The target is an HNH nuclease domain-containing protein from Undibacterium, and the sequence used may be a single domain of it. Its binding site spans several strands and neighbouring loops, where aliphatic and aromatic side chains lie among charged ones.

Target sequence: MSGNDPDVCRKDQCGAWICRKYYGNRESQYGWEIDHIKPESEEGGDELSNLRPLQWENNARKQEGRLTCPVTASGKNNISSN

The starting design is a helical minibinder of 74 residues: MSEKEMKELLKLLRQVMGMPPSVEELLEIVKRSPKAKEIMRKMLKEVREARKKGEPPSDEFSRLMDEFEEEIRK

Structure prediction before any mutation:
Amino acid sequence: MSGNDPDVCRKDQCGAWICRKYYGNRESQYGWEIDHIKPESEEGGDELSNLRPLQWENNARKQEGRLTCPVTASGKNNISSN
Amino acid sequence: MSEKEMKELLKLLRQVMGMPPSVEELLEIVKRSPKAKEIMRKMLKEVREARKKGEPPSDEFSRLMDEFEEEIRK
Repeated sequence: MSGNDPDVCRKDQCGAWICRKYYGNRESQYGWEIDHIKPESEEGGDELSNLRPLQWENNARKQEGRLTCPVTASGKNNISSN
Repeated sequence: MSEKEMKELLKLLRQVMGMPPSVEELLEIVKRSPKAKEIMRKMLKEVREARKKGEPPSDEFSRLMDEFEEEIRK
């Protein structure tokens, strides 16, 4: 409905919950960070291209820049797979 | 700050903040607001600095997101 709630939560590309106010917060399951998706070529100054929000664990556990998506939503919470 | 850079940041902000206007509509609003442009410039600076440091930023980006939303709702 309205996006005015400071606790607005959405899903990252892995399907994990992220909540607006927990930016940079690695103490919350809803914490998220900005990931810079590298194109196949690293030339061209792409740090401002292909930005995406990722739940902090999903961001930290990428392999060679590829999402492995260990964290996904389950109900109102996130669950992690090993 | 180029129009392409603005669009990329707006795409990110829409994903996080759940903003109803399209990226194109947001871009037009920002083009008409010097203050919104300045807030976006500060947000881009925070994004670049956080990338280089690889650590969580201060609360500044969160505050800037709130200021941006307030400004574009005028």

All structures and binding effects described here are computed, and however plausible they seem, none has been measured.

Initially, binder helix 1 lies against target W32, P53 and their neighbours, while helix 3 meets target I34, H36 and L48. The following loop and helix 4 cover target Y23, and binder D66 and E69 form salt bridges with target R20. Each step mutates the reference, meaning the best design so far.

Step 1 changes L to I at position 13, M to I at position 43 and R to K at position 48. Of these binder residues, only R48 in helix 3 has a steady contact, with target L48. The variant will presumably bind much more weakly than the reference. It cannot be placed reliably on the target. The contacts do not explain this, although two β-branched isoleucines might strain the helices.

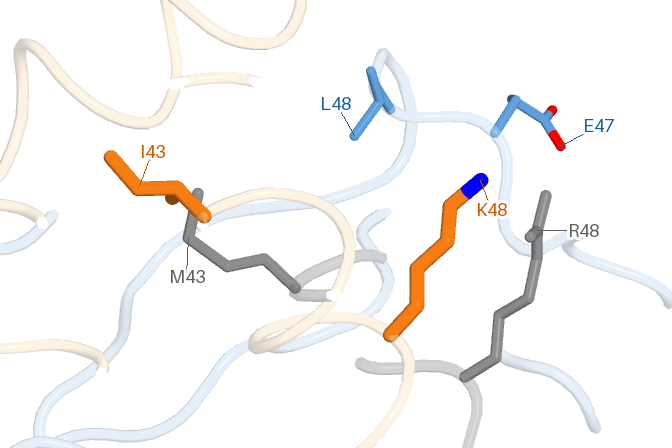
R to K at position 48 and M to I at position 43 near target E47 and L48, with old side chains gray, new ones orange and target residues blue. These views use one predicted model apiece and draw its polar contacts as dashes; the text counts only contacts that most of the models share.

Step 2 changes Q to E at position 15, which rests on target P53, and D to W at position 66, which pairs with target R20. Benchmarked against the reference, the variant ranks far lower for predicted binding. No dependable complex emerges. Tryptophan cannot keep the salt bridge, but the new charge on helix 1 may matter too.

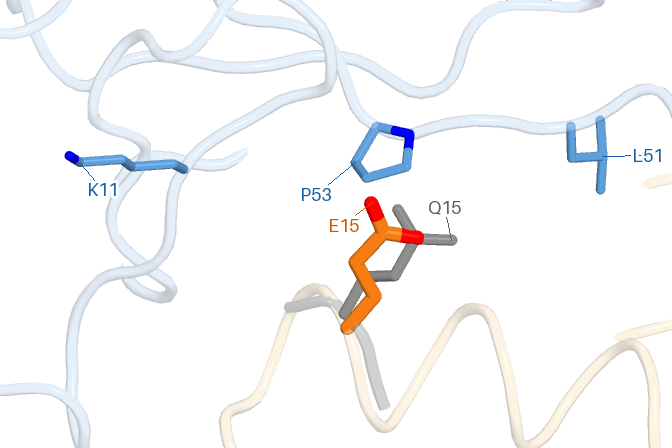
Q to E at position 15, with target K11, L51 and P53.

Step 3 changes Q to W at position 15 and V to H at position 47, where the binder touches target P53 and I34, respectively. With both in place, binding is expected to be much weaker than for the reference. The binder's placement becomes uncertain, perhaps because tryptophan is too bulky or polar histidine suits an aliphatic neighbour poorly.

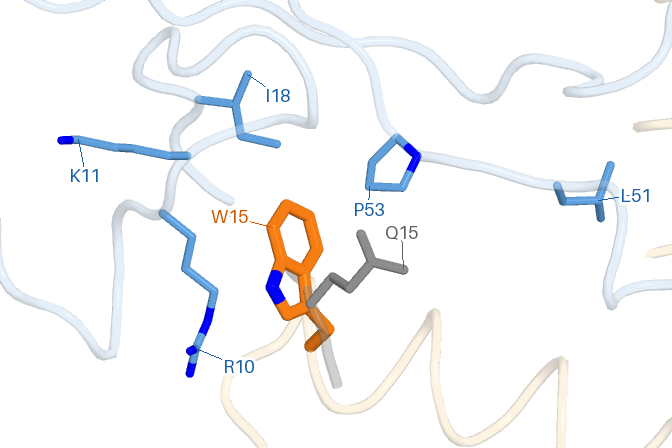
Q to W at position 15, with target R10, I18 and P53.

Step 4 changes V to M at position 16 and M to W at position 17, where helix 1 gives way to a loop. Both original residues touch target R20, and the valine also meets target W32 and P53. The variant's affinity is estimated to be far below that of the reference. Its binding geometry is unresolved; two larger side chains may overfill this region.

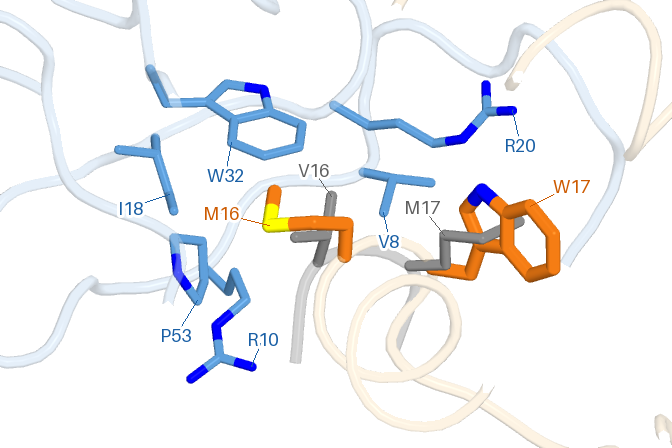
V to M at position 16 and M to W at position 17, with target R20, W32 and P53.

Step 5 changes M to E at position 17 and P to S at position 56, replacing loop residues that touch target R20 and G24, respectively. The prediction for this pair: binding sharply down against the reference. No trustworthy arrangement is found. Glutamate could in principle pair with arginine, but lost nonpolar contact or a looser loop may outweigh that.

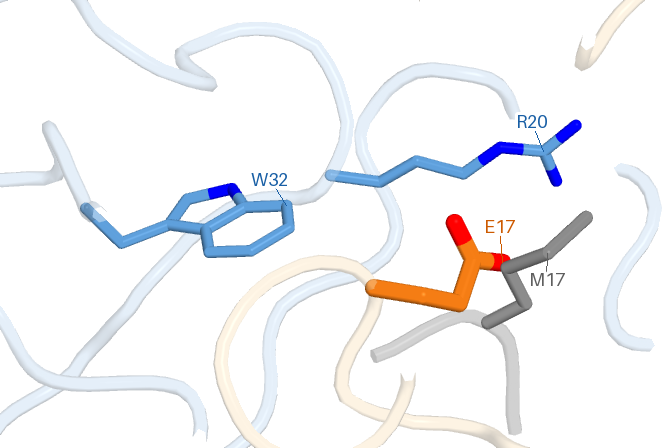
M to E at position 17, overlaid on the earlier pose, with target R20 and W32.

Step 6 changes R to M at position 51 in helix 3 and P to Q at position 56 in the following loop. The arginine lies against target H36 and the proline against target G24. The variant is predicted to gain substantial affinity and becomes the reference, so both mutations are carried forward. The binder shifts, setting its M51 against target I34, D46 and L51. Binder Q56 meets target E33 and I34 and hydrogen bonds to the I34 backbone, while the backbone of binder P57 bonds to target Y23. Binder E8 gives up its hydrogen bond to target N50. A flexible nonpolar side chain on an aliphatic patch, together with a better anchored loop, probably explains the gain, though neither mutation is tested alone.

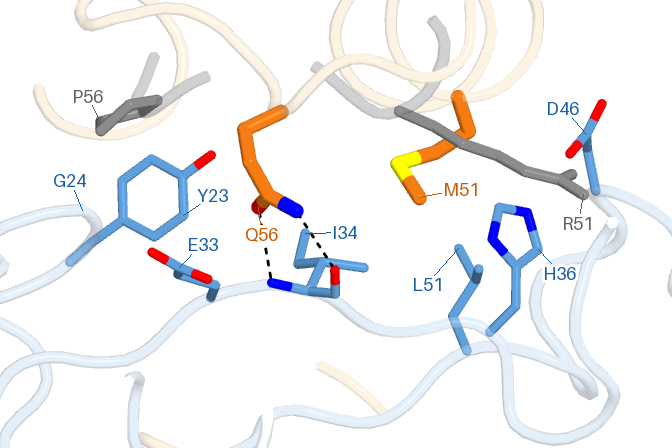
R to M at position 51 and P to Q at position 56, with target E33, I34, D46 and L51.

Step 7 changes E to Y at position 5, E to V at position 8 and Q to W at position 56. Binder E5 grazes target L48, binder E8 rests on it, and the glutamine bonds to the target I34 backbone. This variant will presumably bind far more weakly than the reference. It has no reliable placement, possibly because tryptophan cannot reproduce the fit of the glutamine amide, though the helix 1 mutations may contribute.

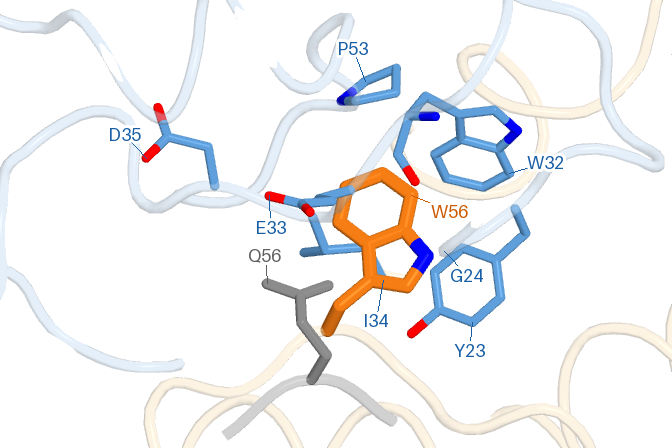
Q to W at position 56, overlaid on the earlier pose, with target Y23, E33 and I34.

Step 8 changes L to M at position 9, P to N at position 57 and F to Q at position 61. The leucine contacts target L48, and the other two each cover target Y23 and I34. Compared with the reference, the variant ranks much lower for modelled binding. Binder M9 keeps its contact, but N57 and Q61 both leave target I34, and N57 only brushes target Y23. Polar amides probably cover this hydrophobic surface less well than rings do.

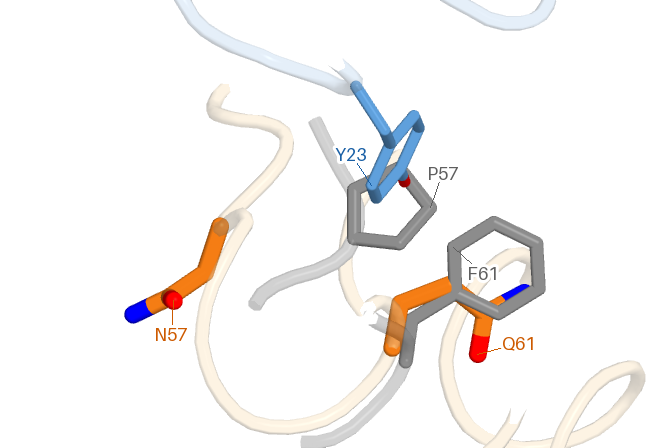
P to N at position 57 and F to Q at position 61 beside target Y23, with the old binder overlaid on the new pose.

Step 9 changes V to I at position 47, M to R at position 51 and Q to P at position 56. All three reference residues meet target I34, the valine only lightly. With these in place, computed binding is weaker than for the reference. The binder shifts: its I47 contacts target I34 and its R51 hydrogen bonds to target H36, but the loop loses its bonds to target I34 and Y23. Since positions 51 and 56 revert to their starting residues, this supports the reading of step 6.

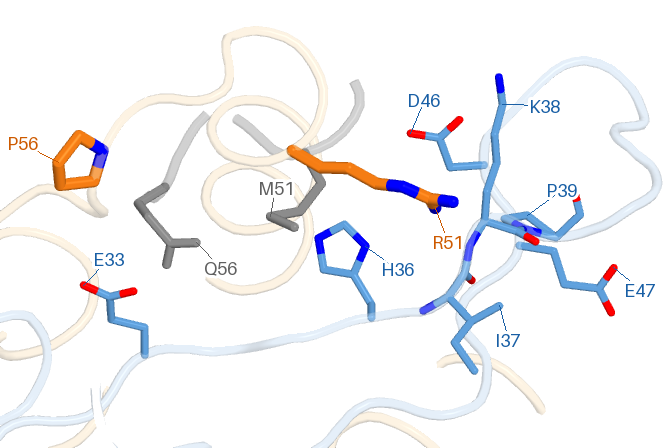
M to R at position 51 and Q to P at position 56, with target E33, H36 and D46.

Step 10 changes M to L at position 51, which contacts target I34, D46 and L51, and P to E at position 57, which contacts target Y23 and I34. Affinity is estimated to be lower than that of the reference. The new leucine misses target I34, and the glutamate finds no steady partner. Binder F61 also leaves target I34, so poorer coverage there is a plausible cause, even though binder V47 moves in.

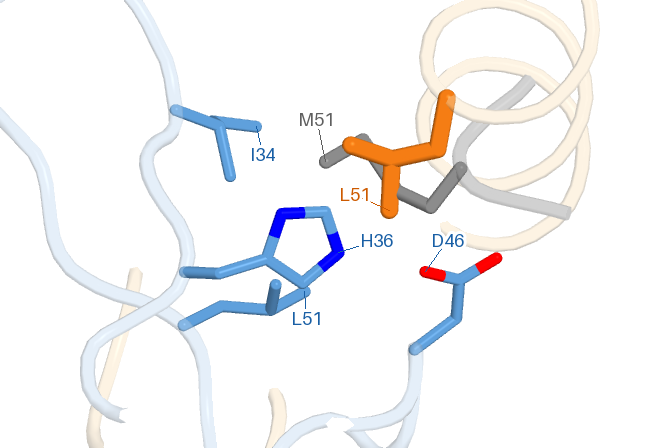
M to L at position 51, with target I34, H36, D46 and L51.

Step 11 changes Q to A at position 15 and V to A at position 16. Both helix 1 residues touch target P53, and the valine also reaches target R20 and W32. The forecast for the double alanine: binding far down against the reference. Binder A15 still meets target P53, but A16 retains only target W32, suggesting that methyl groups leave this region underfilled.

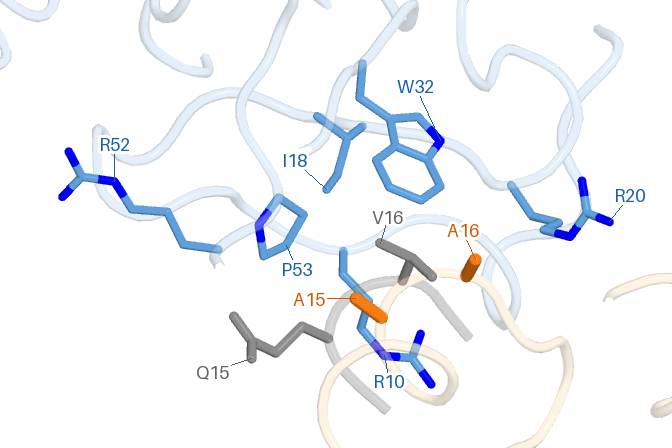
V to A at position 16 and Q to A at position 15, with target R20, W32 and P53.

Step 12 changes Q to A at position 15, M to L at position 19 and K to R at position 45. Only the glutamine has a steady partner, target P53. The variant is predicted to lose much of its affinity. The alanine keeps that contact, while binder L12 separates from target L51. The contacts offer little explanation for so large a drop.

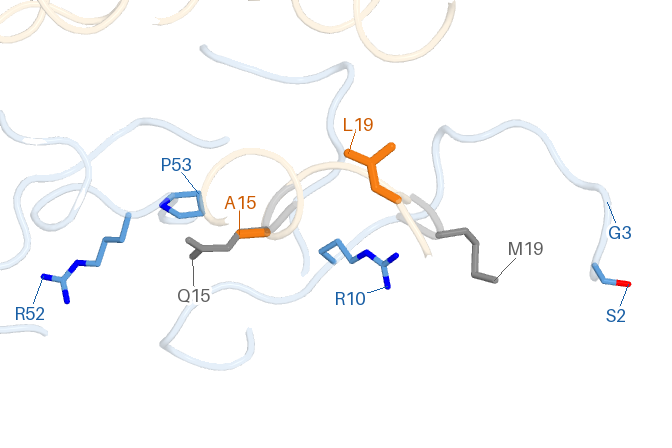
Q to A at position 15 and M to L at position 19, with target R10, R52 and P53.

Step 13 changes V to S at position 16, M to E at position 17 and S to I at position 58. The valine sits among target R20, W32 and P53, the methionine backbone bonds to target R10, and the serine skims target Y23. Binding will presumably be much weaker than for the reference. The binder shifts, leaving its S16 and E17 in glancing contact around target C9 and R10, while its I58 still only skims Y23. Losing nonpolar side chains at the end of helix 1 probably loosens the fit.

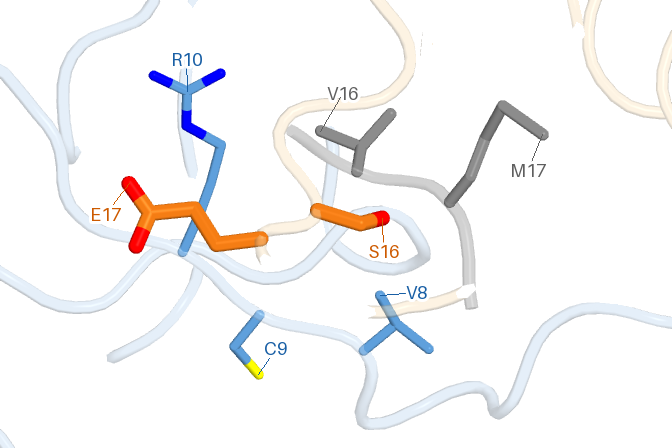
V to S at position 16 and M to E at position 17 near target V8, C9 and R10, with the old binder overlaid on the new pose.

Step 14 changes Q to A at position 15, beside target P53, and R to K at position 32, a helix 2 site without steady target contact. Set against the reference, the variant ranks far lower for predicted binding. Its position on the target is uncertain. Alanine 15 is shared with steps 11 and 12, which suggests that the glutamine matters, although it is never replaced alone.

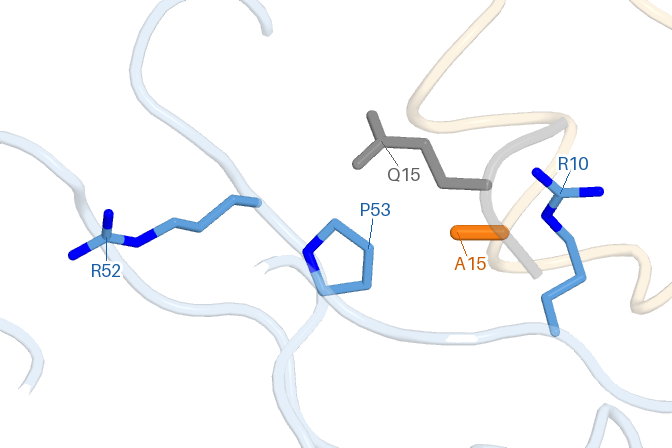
Q to A at position 15, with target R10, R52 and P53.

Step 15 changes E to R at position 38, V to L at position 47 and S to D at position 62. The glutamate has no steady target contact, the valine grazes target I34, L48 and L51, and the serine, in helix 4, grazes target Y23. With these in place, modelled binding is about the same as for the reference, which is retained. Binder L47 settles on target I34 and L51, and binder D62 forms a salt bridge and a backbone hydrogen bond with target R20. However, binder E69 loses its bridge to R20 and binder F61 leaves I34, so gains and losses may cancel.

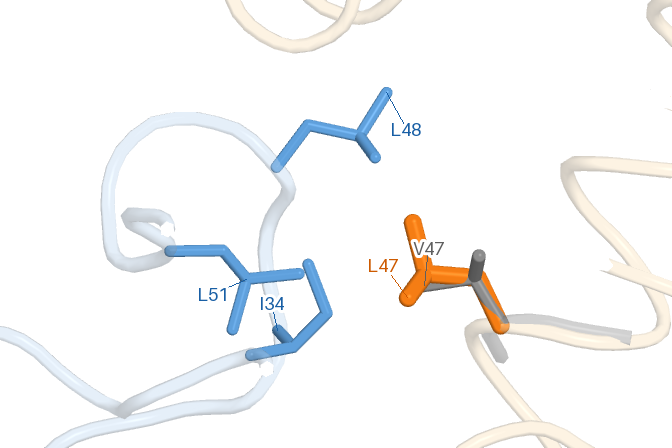
V to L at position 47, with target I34, L48 and L51.

Step 16 changes L to Q at position 12, which contacts target L51 and R52, and F to W at position 61, which contacts target Y23 and I34. The variant's affinity is estimated to be far lower than that of the reference. No convincing complex results. A polar group on a nonpolar contact, an oversized ring, or both could be responsible.

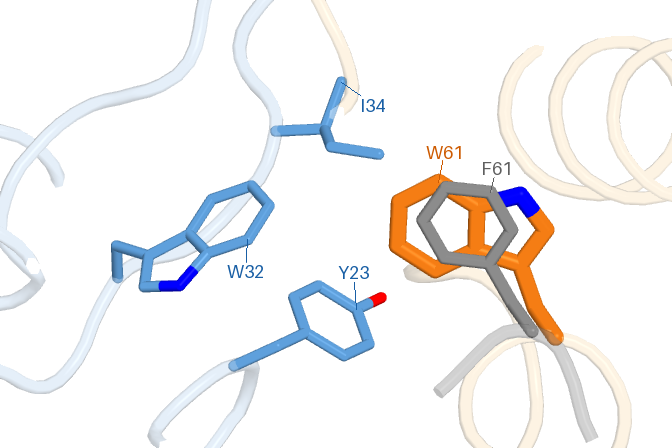
F to W at position 61, with target Y23, W32 and I34.

Step 17 changes L to E at position 44 and M to Y at position 51, both in helix 3. The leucine meets target L48, and the methionine meets target I34, D46 and L51. The computed result: binding steeply down against the reference. The tyrosine turns toward target H36, G45 and D46 and bonds to the target G44 backbone, leaving I34 and L51. The glutamate stays against target L48. New polar contacts apparently fail to repay the lost hydrophobic fit.

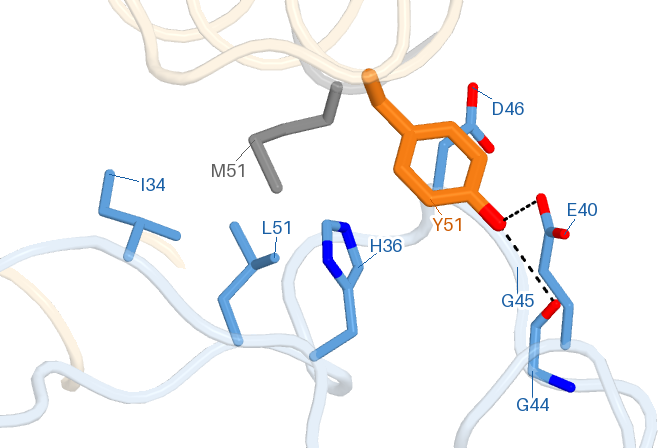
M to Y at position 51, with target I34, H36, G44 and D46.

Step 18 changes P to S at position 20, L to V at position 44 and S to D at position 62. The loop proline touches target R10, the leucine touches target L48, and the serine brushes target Y23. The variant is expected to gain affinity and becomes the reference, with all three mutations kept. Binder S20 has no steady contact, while binder V44 still meets target L48. Binder D62 lies on target Y23 and engages target R20 through a salt bridge and a backbone hydrogen bond. This charge pairing may help, but it also appears in step 15 without a net gain, so the accompanying mutations probably matter.

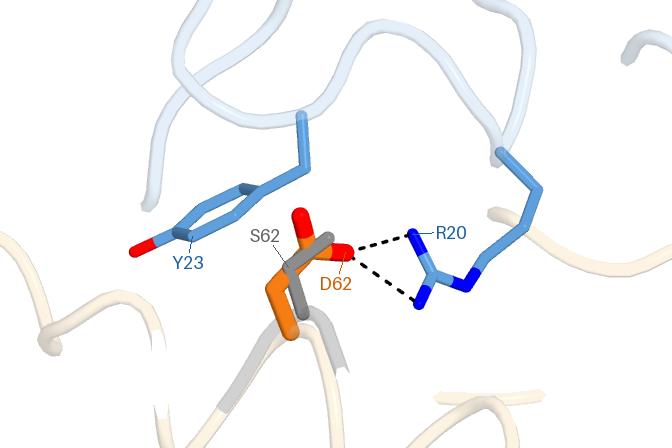
S to D at position 62, with target R20 and Y23.

The best design overall comes from step 18: MSEKEMKELLKLLRQVMGMSPSVEELLEIVKRSPKAKEIMRKMVKEVREAMKKGEQPSDEFDRLMDEFEEEIRK

It carries S20, V44, M51, Q56 and D62, ranks far above the starting design for predicted binding, and has a confidently modelled interface.

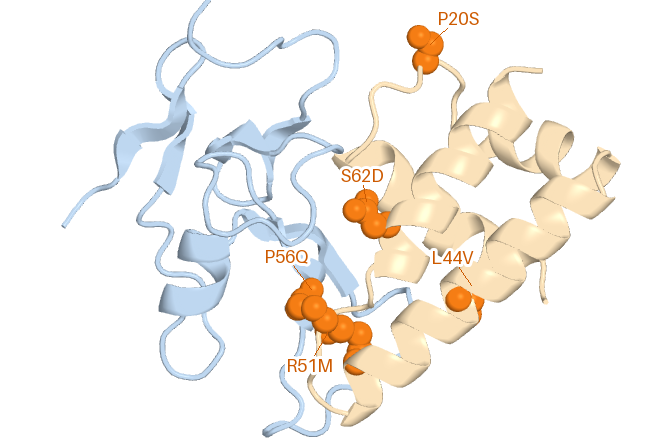
The final complex, with the target pale blue, the binder pale orange and side chains that differ from the start as orange spheres.

The predictions favor a binder that covers the nonpolar surface around target I34 and L51 and secures its edge with hydrogen bonds. The clearest support is for flexible, nonpolar methionine at binder position 51 together with glutamine at 56, whose amide reaches the target backbone. Proline at 57 and phenylalanine at 61 suit target Y23. Along helix 1 and just beyond, the favored binder residues are leucine at 12, glutamine at 15, valine at 16 and methionine at 17, facing target R20, W32 and P53. An aliphatic residue at binder position 44 suits target L48, and acidic residues at 62 and 66 complement target R20.

The predictions disfavor designs that shrink or enlarge binder residue 16, replace glutamine 15, put polar side chains at 12, 44, 57 or 61, or introduce bulkier aromatics at 17, 51, 56 or 61. Because every step combines mutations, these preferences for individual positions remain inferences.